The site on this bacterial haloacid dehalogenase posed a problem of mixed chemistry. Its helices carried exposed hydrophobic side chains among lysines, arginines and a glutamate, so a binder had to cover nonpolar surface while leaving the neighbouring charges with water or a suitable partner. The binder here was a helical minibinder of 66 residues.

Target sequence: MIKKSFLKKIKSDLETYQAERNRIINASRDILQASKSAIFALHRNDLKEAQKSLSVAEAEIAKLNKSYNKNNRLRFEGSYKAGLEEYVEAKTFAQFMSGKTLDQLPIASIGPEEYINGLTDLTGELVRQAVLQATKGNYKVLENYRAFTEEIVGFMLTLYLTGSSRQKFDDAKRNLKRLEQIIYEVKLRG

Starting binder sequence: LTEEQAEALADGLLDAWDLFWKEFGKDSPSNEDELDWFVAQVLELTGGSVPEETIRAYALAFFGRN

Backbone model:
């Protein structure tokens, strides 16, 4: 025999948990989408639109942290971690393109995995940017992209990585090779 | 490529990439049909001013597929 009020509380708590999880998933998708929009704008050198999109992502991150970070709930939500990774990528790309030194972001819920994964994904965006710039004949910036990517690869060599982070490190090494190849091909023209 | 063709190609790659994201919900073509779709978008966006073979070579580089 089970006390009816106990069963009623289980049901109520489950419904609350499910509703909260749905809100976190939806907001996390918005963070990811706004971050991708910022990346698209950065490739177009539209810093104003990129900053607008980043502000949208930052507002969603702030709302989630205010509502759900008390019990470290967000650390266990894979959708949130994925959104943060994309945000780190977008934000550091904006900082890189603006000539800023990269440093810790003012968002306490970003962990080391999100930084590592976001920075390695940034190297892929630098390959894309290198192709765009080389297409337009802008060759002087290519060494900056290579040097940054080499720094990321060099840092990651000091780490023990597993799972998806190991795959992202392998991707960063390939991106470095791609940048070196682009630079070599440009030099053959001259 | 002329300067005008080069600018059209760069803009075309970016516009087609945005369209690709909207159409397929992912960052990059994962098969030949998707790459063909992307190249076709760039060809149309550049008004035929850049040869398809050139577009394909730059698309492969843009997506890190050589």
């Amino acid at each position: 025999m089970i006390k009816k009020s106990f069963l009623k509380k289980i049901k109520s708590d489950l419904e609350t948990y499910q509703a909260e999880r749905n809100r976190i998933i939806n907001a996390s998708r918005d963070i990811l989408q706004a971050s991708k929009s910022a990346i698209f704008a950065l490739h177009r050198n539209d810093l104003k639109e990129a900053q607008k999109s980043l502000s949208v992502a930052e507002a969603e991150i702030a709302k989630l942290n205010k509502s759900y970070n008390k019990n470290n709930r967000l650390r266990f939500e894979g959708s949130y971690k994925a959104g943060l990774e994309e945000y780190v990528e977008a934000k550091t790309f904006a900082q890189f393109m603006s000539g800023k030194t990269l440093d810790q972001l003012p968002i306490a819920s970003i962990g080391p995995e999100e930084y590592i994964n976001g920075l390695t994904d940034l190297t892929g965006e630098l390959v894309r940017q290198a192709v765009l710039q080389a297409t337009k004949g802008n060759y002087k910036v290519l060494e900056n992209y290579r040097a940054f990517t080499e720094e990321i690869v060099g840092f990651m060599l000091t780490l023990y990585l597993t799972g998806s982070s190991r795959q992202k490190f392998d991707d960063a090494k390939r991106n470095l090779k791609r940048l070196e190849q682009i630079i070599y091909e440009v030099k053959l023209r001259g | 490529l002329t300067e005008e063709q080069a600018e059209a190609l760069a803009d075309g790659l970016l516009d087609a990439w945005d369209l690709f994201w909207k159409e397929f919900g992912k960052d990059s073509p994962s098969n030949e049909d998707e790459l063909d779709w992307f190249v076709a978008q760039v060809l149309e966006l550049t008004g035929g001013s850049v040869p398809e073979e050139t577009i394909r070579a730059y698309a492969l580089a843009f997506f890190g597929r050589n």

Every structure described was computed, and every binding outcome was inferred from those structures without any measurement.

In the starting model, the binder's first helix lay across target residues F40, H43, R44, R128, L132, T135 and K136. The loop after it reached target K36 and R128, and the third helix met target R128, V131, L132 and T135. Each trial made one or two replacements in the parent, meaning the best design up to that point, and was compared with it.

## Trial 1: L14A

Per the model, L14A probably did not alter affinity for the target. In the first helix, L14 had rested against target H43, R44 and L132, with a backbone hydrogen bond to R44. Alanine kept only the H43 contact, and binder S28 lost its hydrogen bond to target R128.

New contacts may have made up the difference: binder D18 engaged target F40 and formed a salt bridge with R44, while binder A10 reached target T135. The parent was kept.

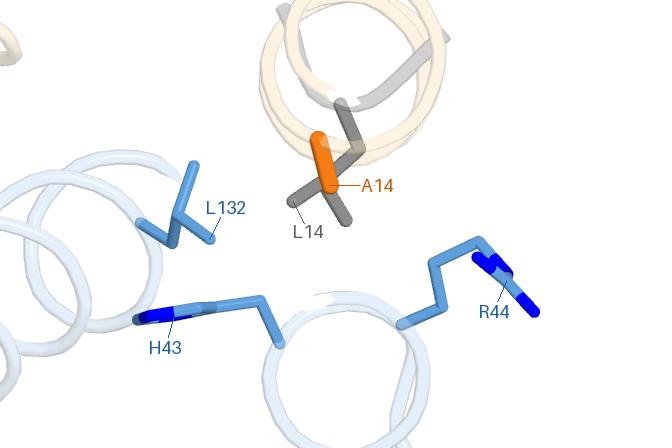
L14A beside target H43, R44 and L132, with the old side chain in gray, the new one in orange and the target residues in blue. The close-ups each come from a single predicted structure, whose polar contacts are dashed; the text follows the consensus of the predictions, so the two can differ.

## Trial 2: W17K

The W17K variant was assessed next, and its predicted binding was far weaker than the parent's. From the first helix, W17 had spanned target F40, H43 and R128. Lysine touched only R128, bringing one positive charge close to another. Binder D18 gained contact with target F40, and the bond from binder S28 to target R128 disappeared. Lost packing and charge repulsion probably both contributed, and the replacement was dropped.

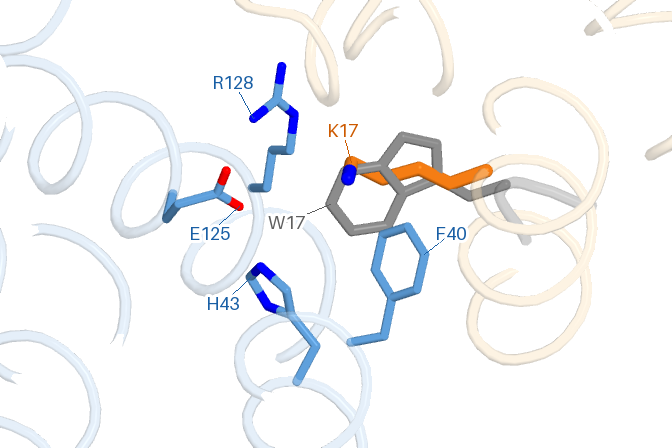
W17K with target F40, H43, E125 and R128.

## Trial 3: F62N and F63Y

With F62N and F63Y together, predicted binding went down sharply. In the third helix, F62 had covered target R128, V131 and L132, whereas F63 had only grazed R128. Both new residues instead made backbone hydrogen bonds to target R178.

The rest of the interface shifted too. Binder W17 left target F40 and H43 for L132, which binder L13 no longer touched. Binder D27 gained a backbone hydrogen bond to target R128 but lay near the like charge of E125. Removal of the F62 ring was a plausible cause, although the paired change could not establish it. Neither replacement was kept.

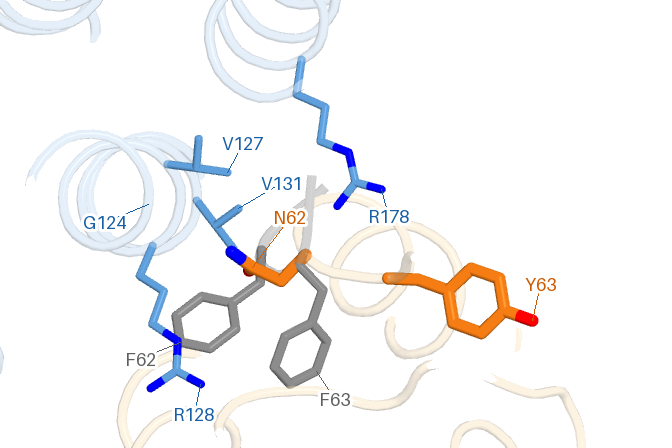
F62N and F63Y, with the old binder laid onto the new pose, near target V127, R128, V131 and R178.

## Trial 4: F62I

According to the model, F62I probably lowered affinity by a large margin. The variant could not be placed on the target with confidence, so no new contacts could be compared with those of phenylalanine. Isoleucine is hydrophobic too, but shorter and branched near the backbone, which suggested that the patch at target R128, V131 and L132 needed the reach or flat face of a ring. F62 stayed.

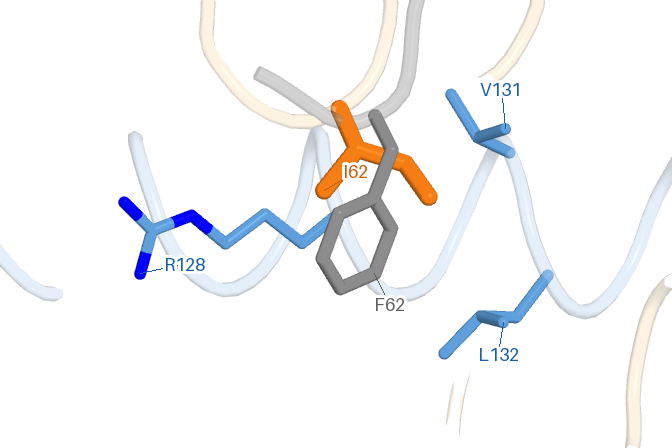
F62I with target R128, V131 and L132.

## Trial 5: W17Q

For the W17Q variant, computed binding was weaker than that of the parent. Glutamine held on to target F40 but gave up H43 and R128. Target R128 also lost its hydrogen bond from binder S28 and gained a contact with binder F63. A neutral amide avoids the repulsion of lysine, but it was probably a poor substitute for a broad nonpolar surface. The replacement was discarded.

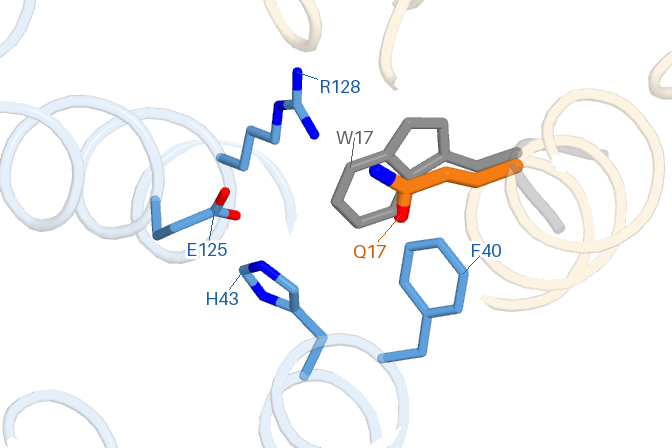
W17Q among target F40, H43, E125 and R128.

## Trial 6: A10D

With A10D, predicted binding stayed put. A10, in the first helix, had touched target K136. Aspartate instead lay against target L132 and T135 and formed a hydrogen bond to T135, with no salt bridge to the lysine. The new bond may have just repaid the cost of partly removing a carboxylate from water. The parent remained unchanged.

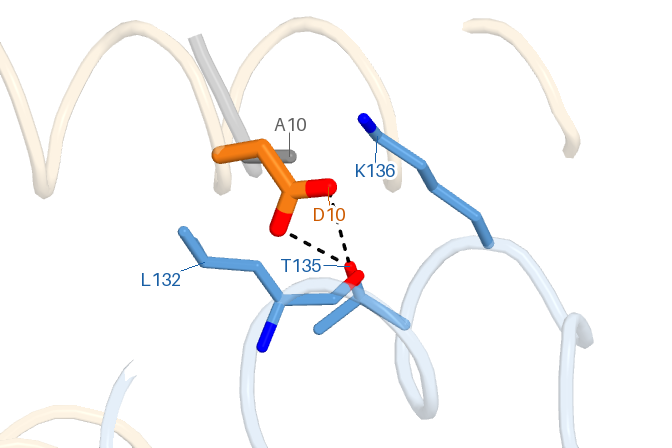
A10D next to target L132, T135 and K136.

## Trial 7: D18E and T54I

Per the model, D18E with T54I probably gave a large boost in affinity. D18, in the first helix, had only brushed target F40 and R44. Glutamate, longer by one methylene, settled against F40 and made a salt bridge with R44. Binder W21 also gained contact with target Q33, while binder S28 lost its bond to target R128.

Position 54, in the third helix, had no lasting contact with the target as either threonine or isoleucine. The contacts therefore pointed to the extra reach of glutamate, but I54 could have helped the binder's own fold, and neither was tested alone. Both replacements passed into the new parent.

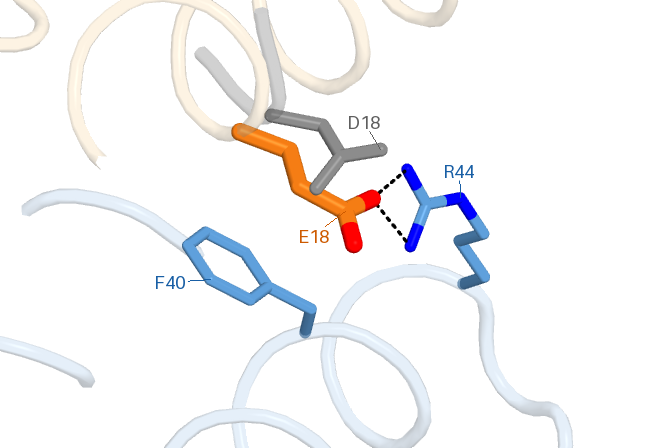
D18E with target F40 and R44.

## Trial 8: R65L

R65L was the variant assessed here, and its modelled binding was stronger than that of the parent. R65, in the binder's terminal loop, had made no consistent contact with the target. Leucine only skimmed target R178, and binder A61 lost contact with target V131, so packing did little to explain the gain. Removing a positive charge near an arginine-rich surface may have helped. R65L was carried forward with D18E and T54I.

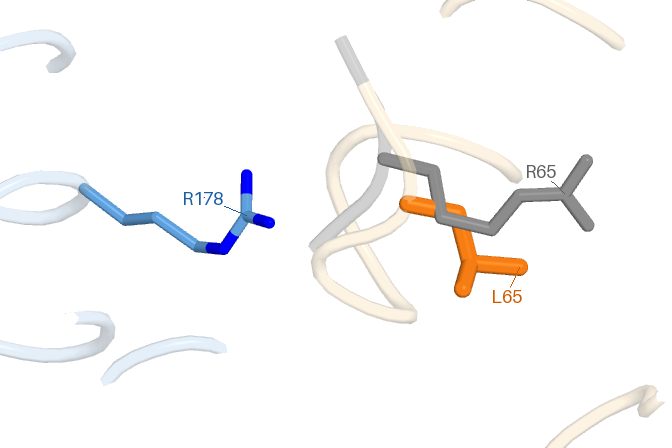
R65L near target R178.

## Trial 9: A6R

After A6R, expected binding held steady. A6 had touched target T135 from near the start of the first helix. Arginine preserved that contact and added a hydrogen bond to the T135 backbone. At the edge of an interface, such a bond competes with water and restrains a flexible side chain, which may be why it brought no gain. The replacement was not adopted.

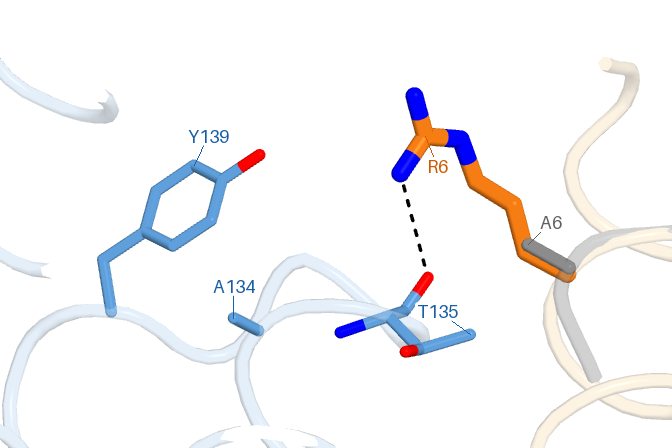
A6R beside target A134, T135 and Y139.

## Trial 10: L14T and W17L

The model indicated that L14T with W17L probably left affinity unchanged. T14 retained target H43 and R44 but lost L132, and L17 retained target F40 and R128 but lost H43. Target R128 picked up hydrogen bonds from binder D27 and S28 and packing from binder F63, while binder A10 came away from target T135.

These gains may have balanced the losses. At least alongside T14, position 17 did not have to be aromatic, perhaps because leucine still offered an uncharged surface to both target F40 and R128. The parent stood.

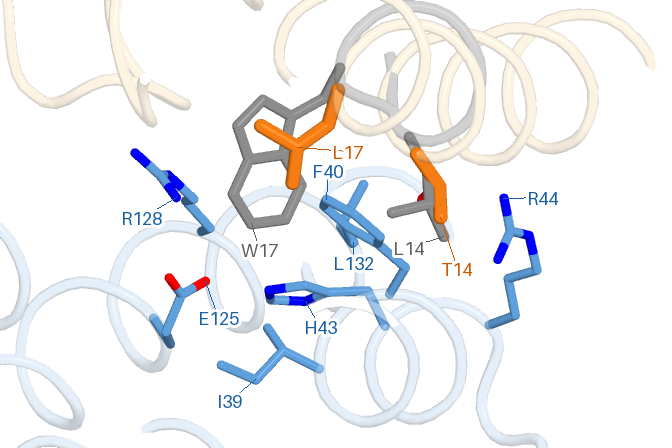
L14T and W17L with target F40, H43, R44, R128 and L132.

## Trial 11: G47D

The G47D variant had predicted binding on par with that of the parent. This binder loop position made no sustained contact with the target before or after the replacement. The loop apparently tolerated both an added charge and the loss of glycine's flexibility. G47 was retained.

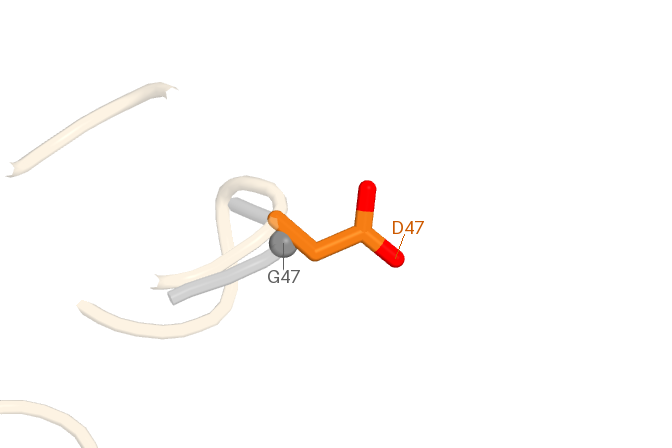
G47D, with no target residue close enough to be drawn.

## Trial 12: E7W and W21D

With E7W and W21D, computed binding fell steeply. Both positions lay in the first helix, and W7 touched target K36's counterpart across the site, K136, just as E7 had. W21 had covered target Q33, K36 and F40. The much smaller aspartate still touched F40 and formed a salt bridge with K36, but binder D27 lost its own bridge to that lysine.

In effect, one salt bridge replaced another while a large ring was removed. That made W21D the likelier cause, though a cost from E7W could not be excluded. Both were dropped.

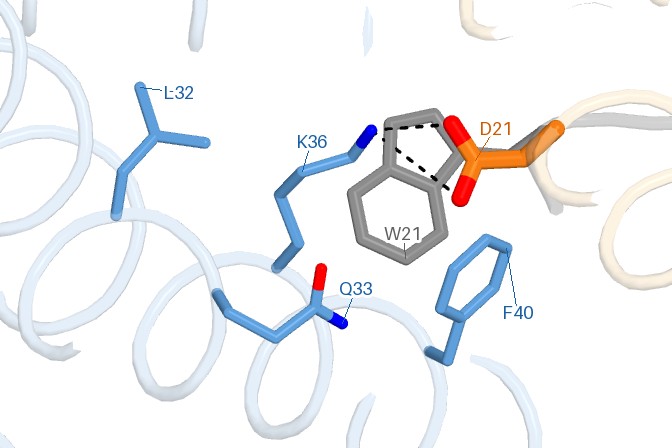
W21D with target L32, Q33, K36 and F40.

## Trial 13: W17Y

Per the model, W17Y probably raised affinity for the target. Tryptophan had offered only packing, against target F40, H43 and R128. Tyrosine gave up H43, lay against target F40, E125 and R128, and made hydrogen bonds to K36, E125 and R128.

Its chemistry appeared to match this mixed patch, since the ring covers nonpolar surface and the hydroxyl can both donate and accept hydrogen bonds. W17Y became part of the parent.

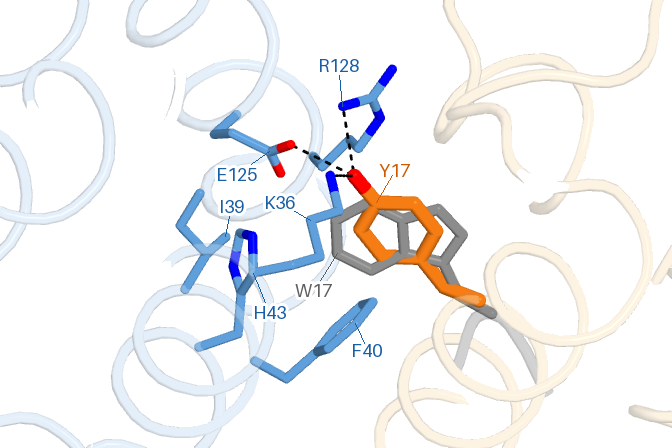
W17Y among target K36, F40, H43, E125 and R128.

## Trial 14: E7Q and D15A

The variant carrying E7Q and D15A was predicted to bind about as well as the parent. In the first helix, Q7 kept the contact that E7 had made with target K136, while A15 lost the salt bridge from D15 to target R44. Binder E18 also paired with that arginine, which may have made a second acidic partner dispensable. Neither replacement was carried forward.

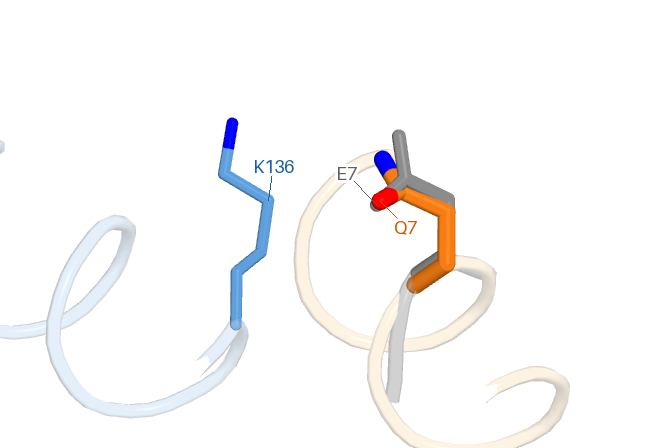
E7Q next to target K136.

## Trial 15: Y17I

After Y17I, predicted binding dropped a long way. Isoleucine touched only target F40, losing the packing against E125 and R128 and all of tyrosine's hydrogen bonds. Binder D27 moved clear of target E125 and made a backbone hydrogen bond to R128. Binder F63 also reached target R128, and binder A10 left target T135.

These adjustments evidently did not compensate for a side chain that no longer spanned the patch. The leucine of trial 10 had reached target R128, hinting that shape mattered, although it came with another replacement and was compared with tryptophan. Y17 stayed.

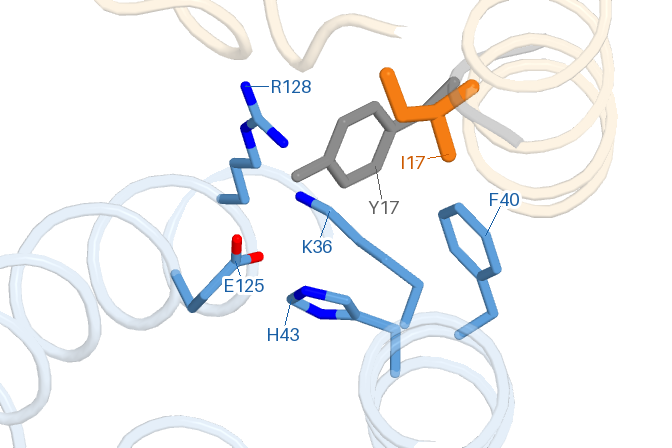
Y17I with target K36, F40, H43, E125 and R128.

## Trial 16: A6L

By the model's estimate, A6L probably made no difference to affinity. Leucine rested on target T135 as alanine had and found no further partner. Together with A6R, this suggested that the position had room for larger side chains but little use for them. The parent was kept.

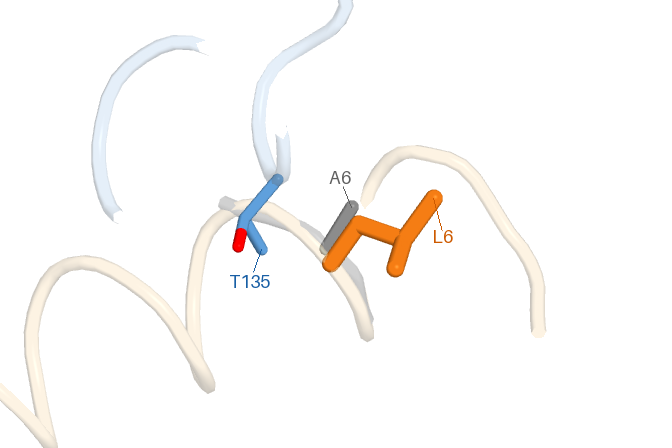
A6L beside target T135.

## The final design and the target's preferences

The best design overall came from trial 13 and carried W17Y, D18E, T54I and R65L. Its predicted binding was far stronger than that of the starting design, and its interface was modelled with confidence.

Final binder sequence: LTEEQAEALADGLLDAYELFWKEFGKDSPSNEDELDWFVAQVLELTGGSVPEEIIRAYALAFFGLN

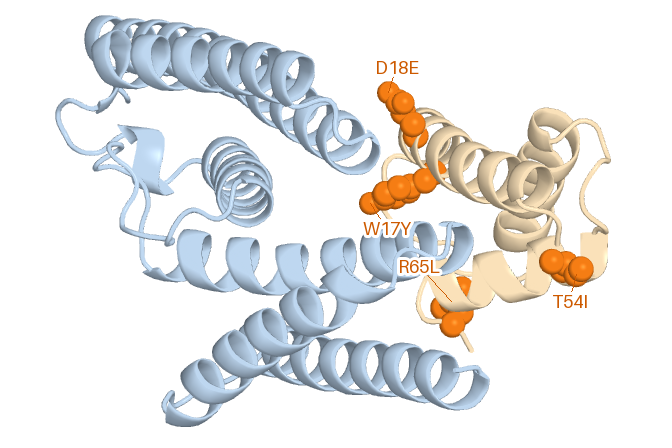
The whole final complex, with the target in pale blue, the binder in pale orange and the side chains that differ from the start as orange spheres.

The predictions favored an interface carried by binder positions 17 and 62, probably supported by 18 and 21. Tyrosine did best at 17, covering target F40 and R128 while hydrogen bonding to the surrounding charged groups. Phenylalanine was preferred at 62, against target R128, V131 and L132. Paired replacements gave less direct support for a large ring at 21, over target K36 and F40, and for glutamate at 18, long enough to reach target F40 and R44 and introduced together with I54. At 65, near target R178, leucine was favored over arginine.

Binder positions 6, 10, 14 and 47 tolerated the replacements tried, as did 7 and 15 in the E7Q and D15A pair, and added bulk or hydrogen bonds around target T135 brought no predicted benefit. The models argued against lysine, glutamine or isoleucine at 17, against giving up the ring at 62, and probably against trading the ring at 21 for a small acid. They favored keeping the target's nonpolar patches covered, with polar contacts added by side chains that also preserved that packing.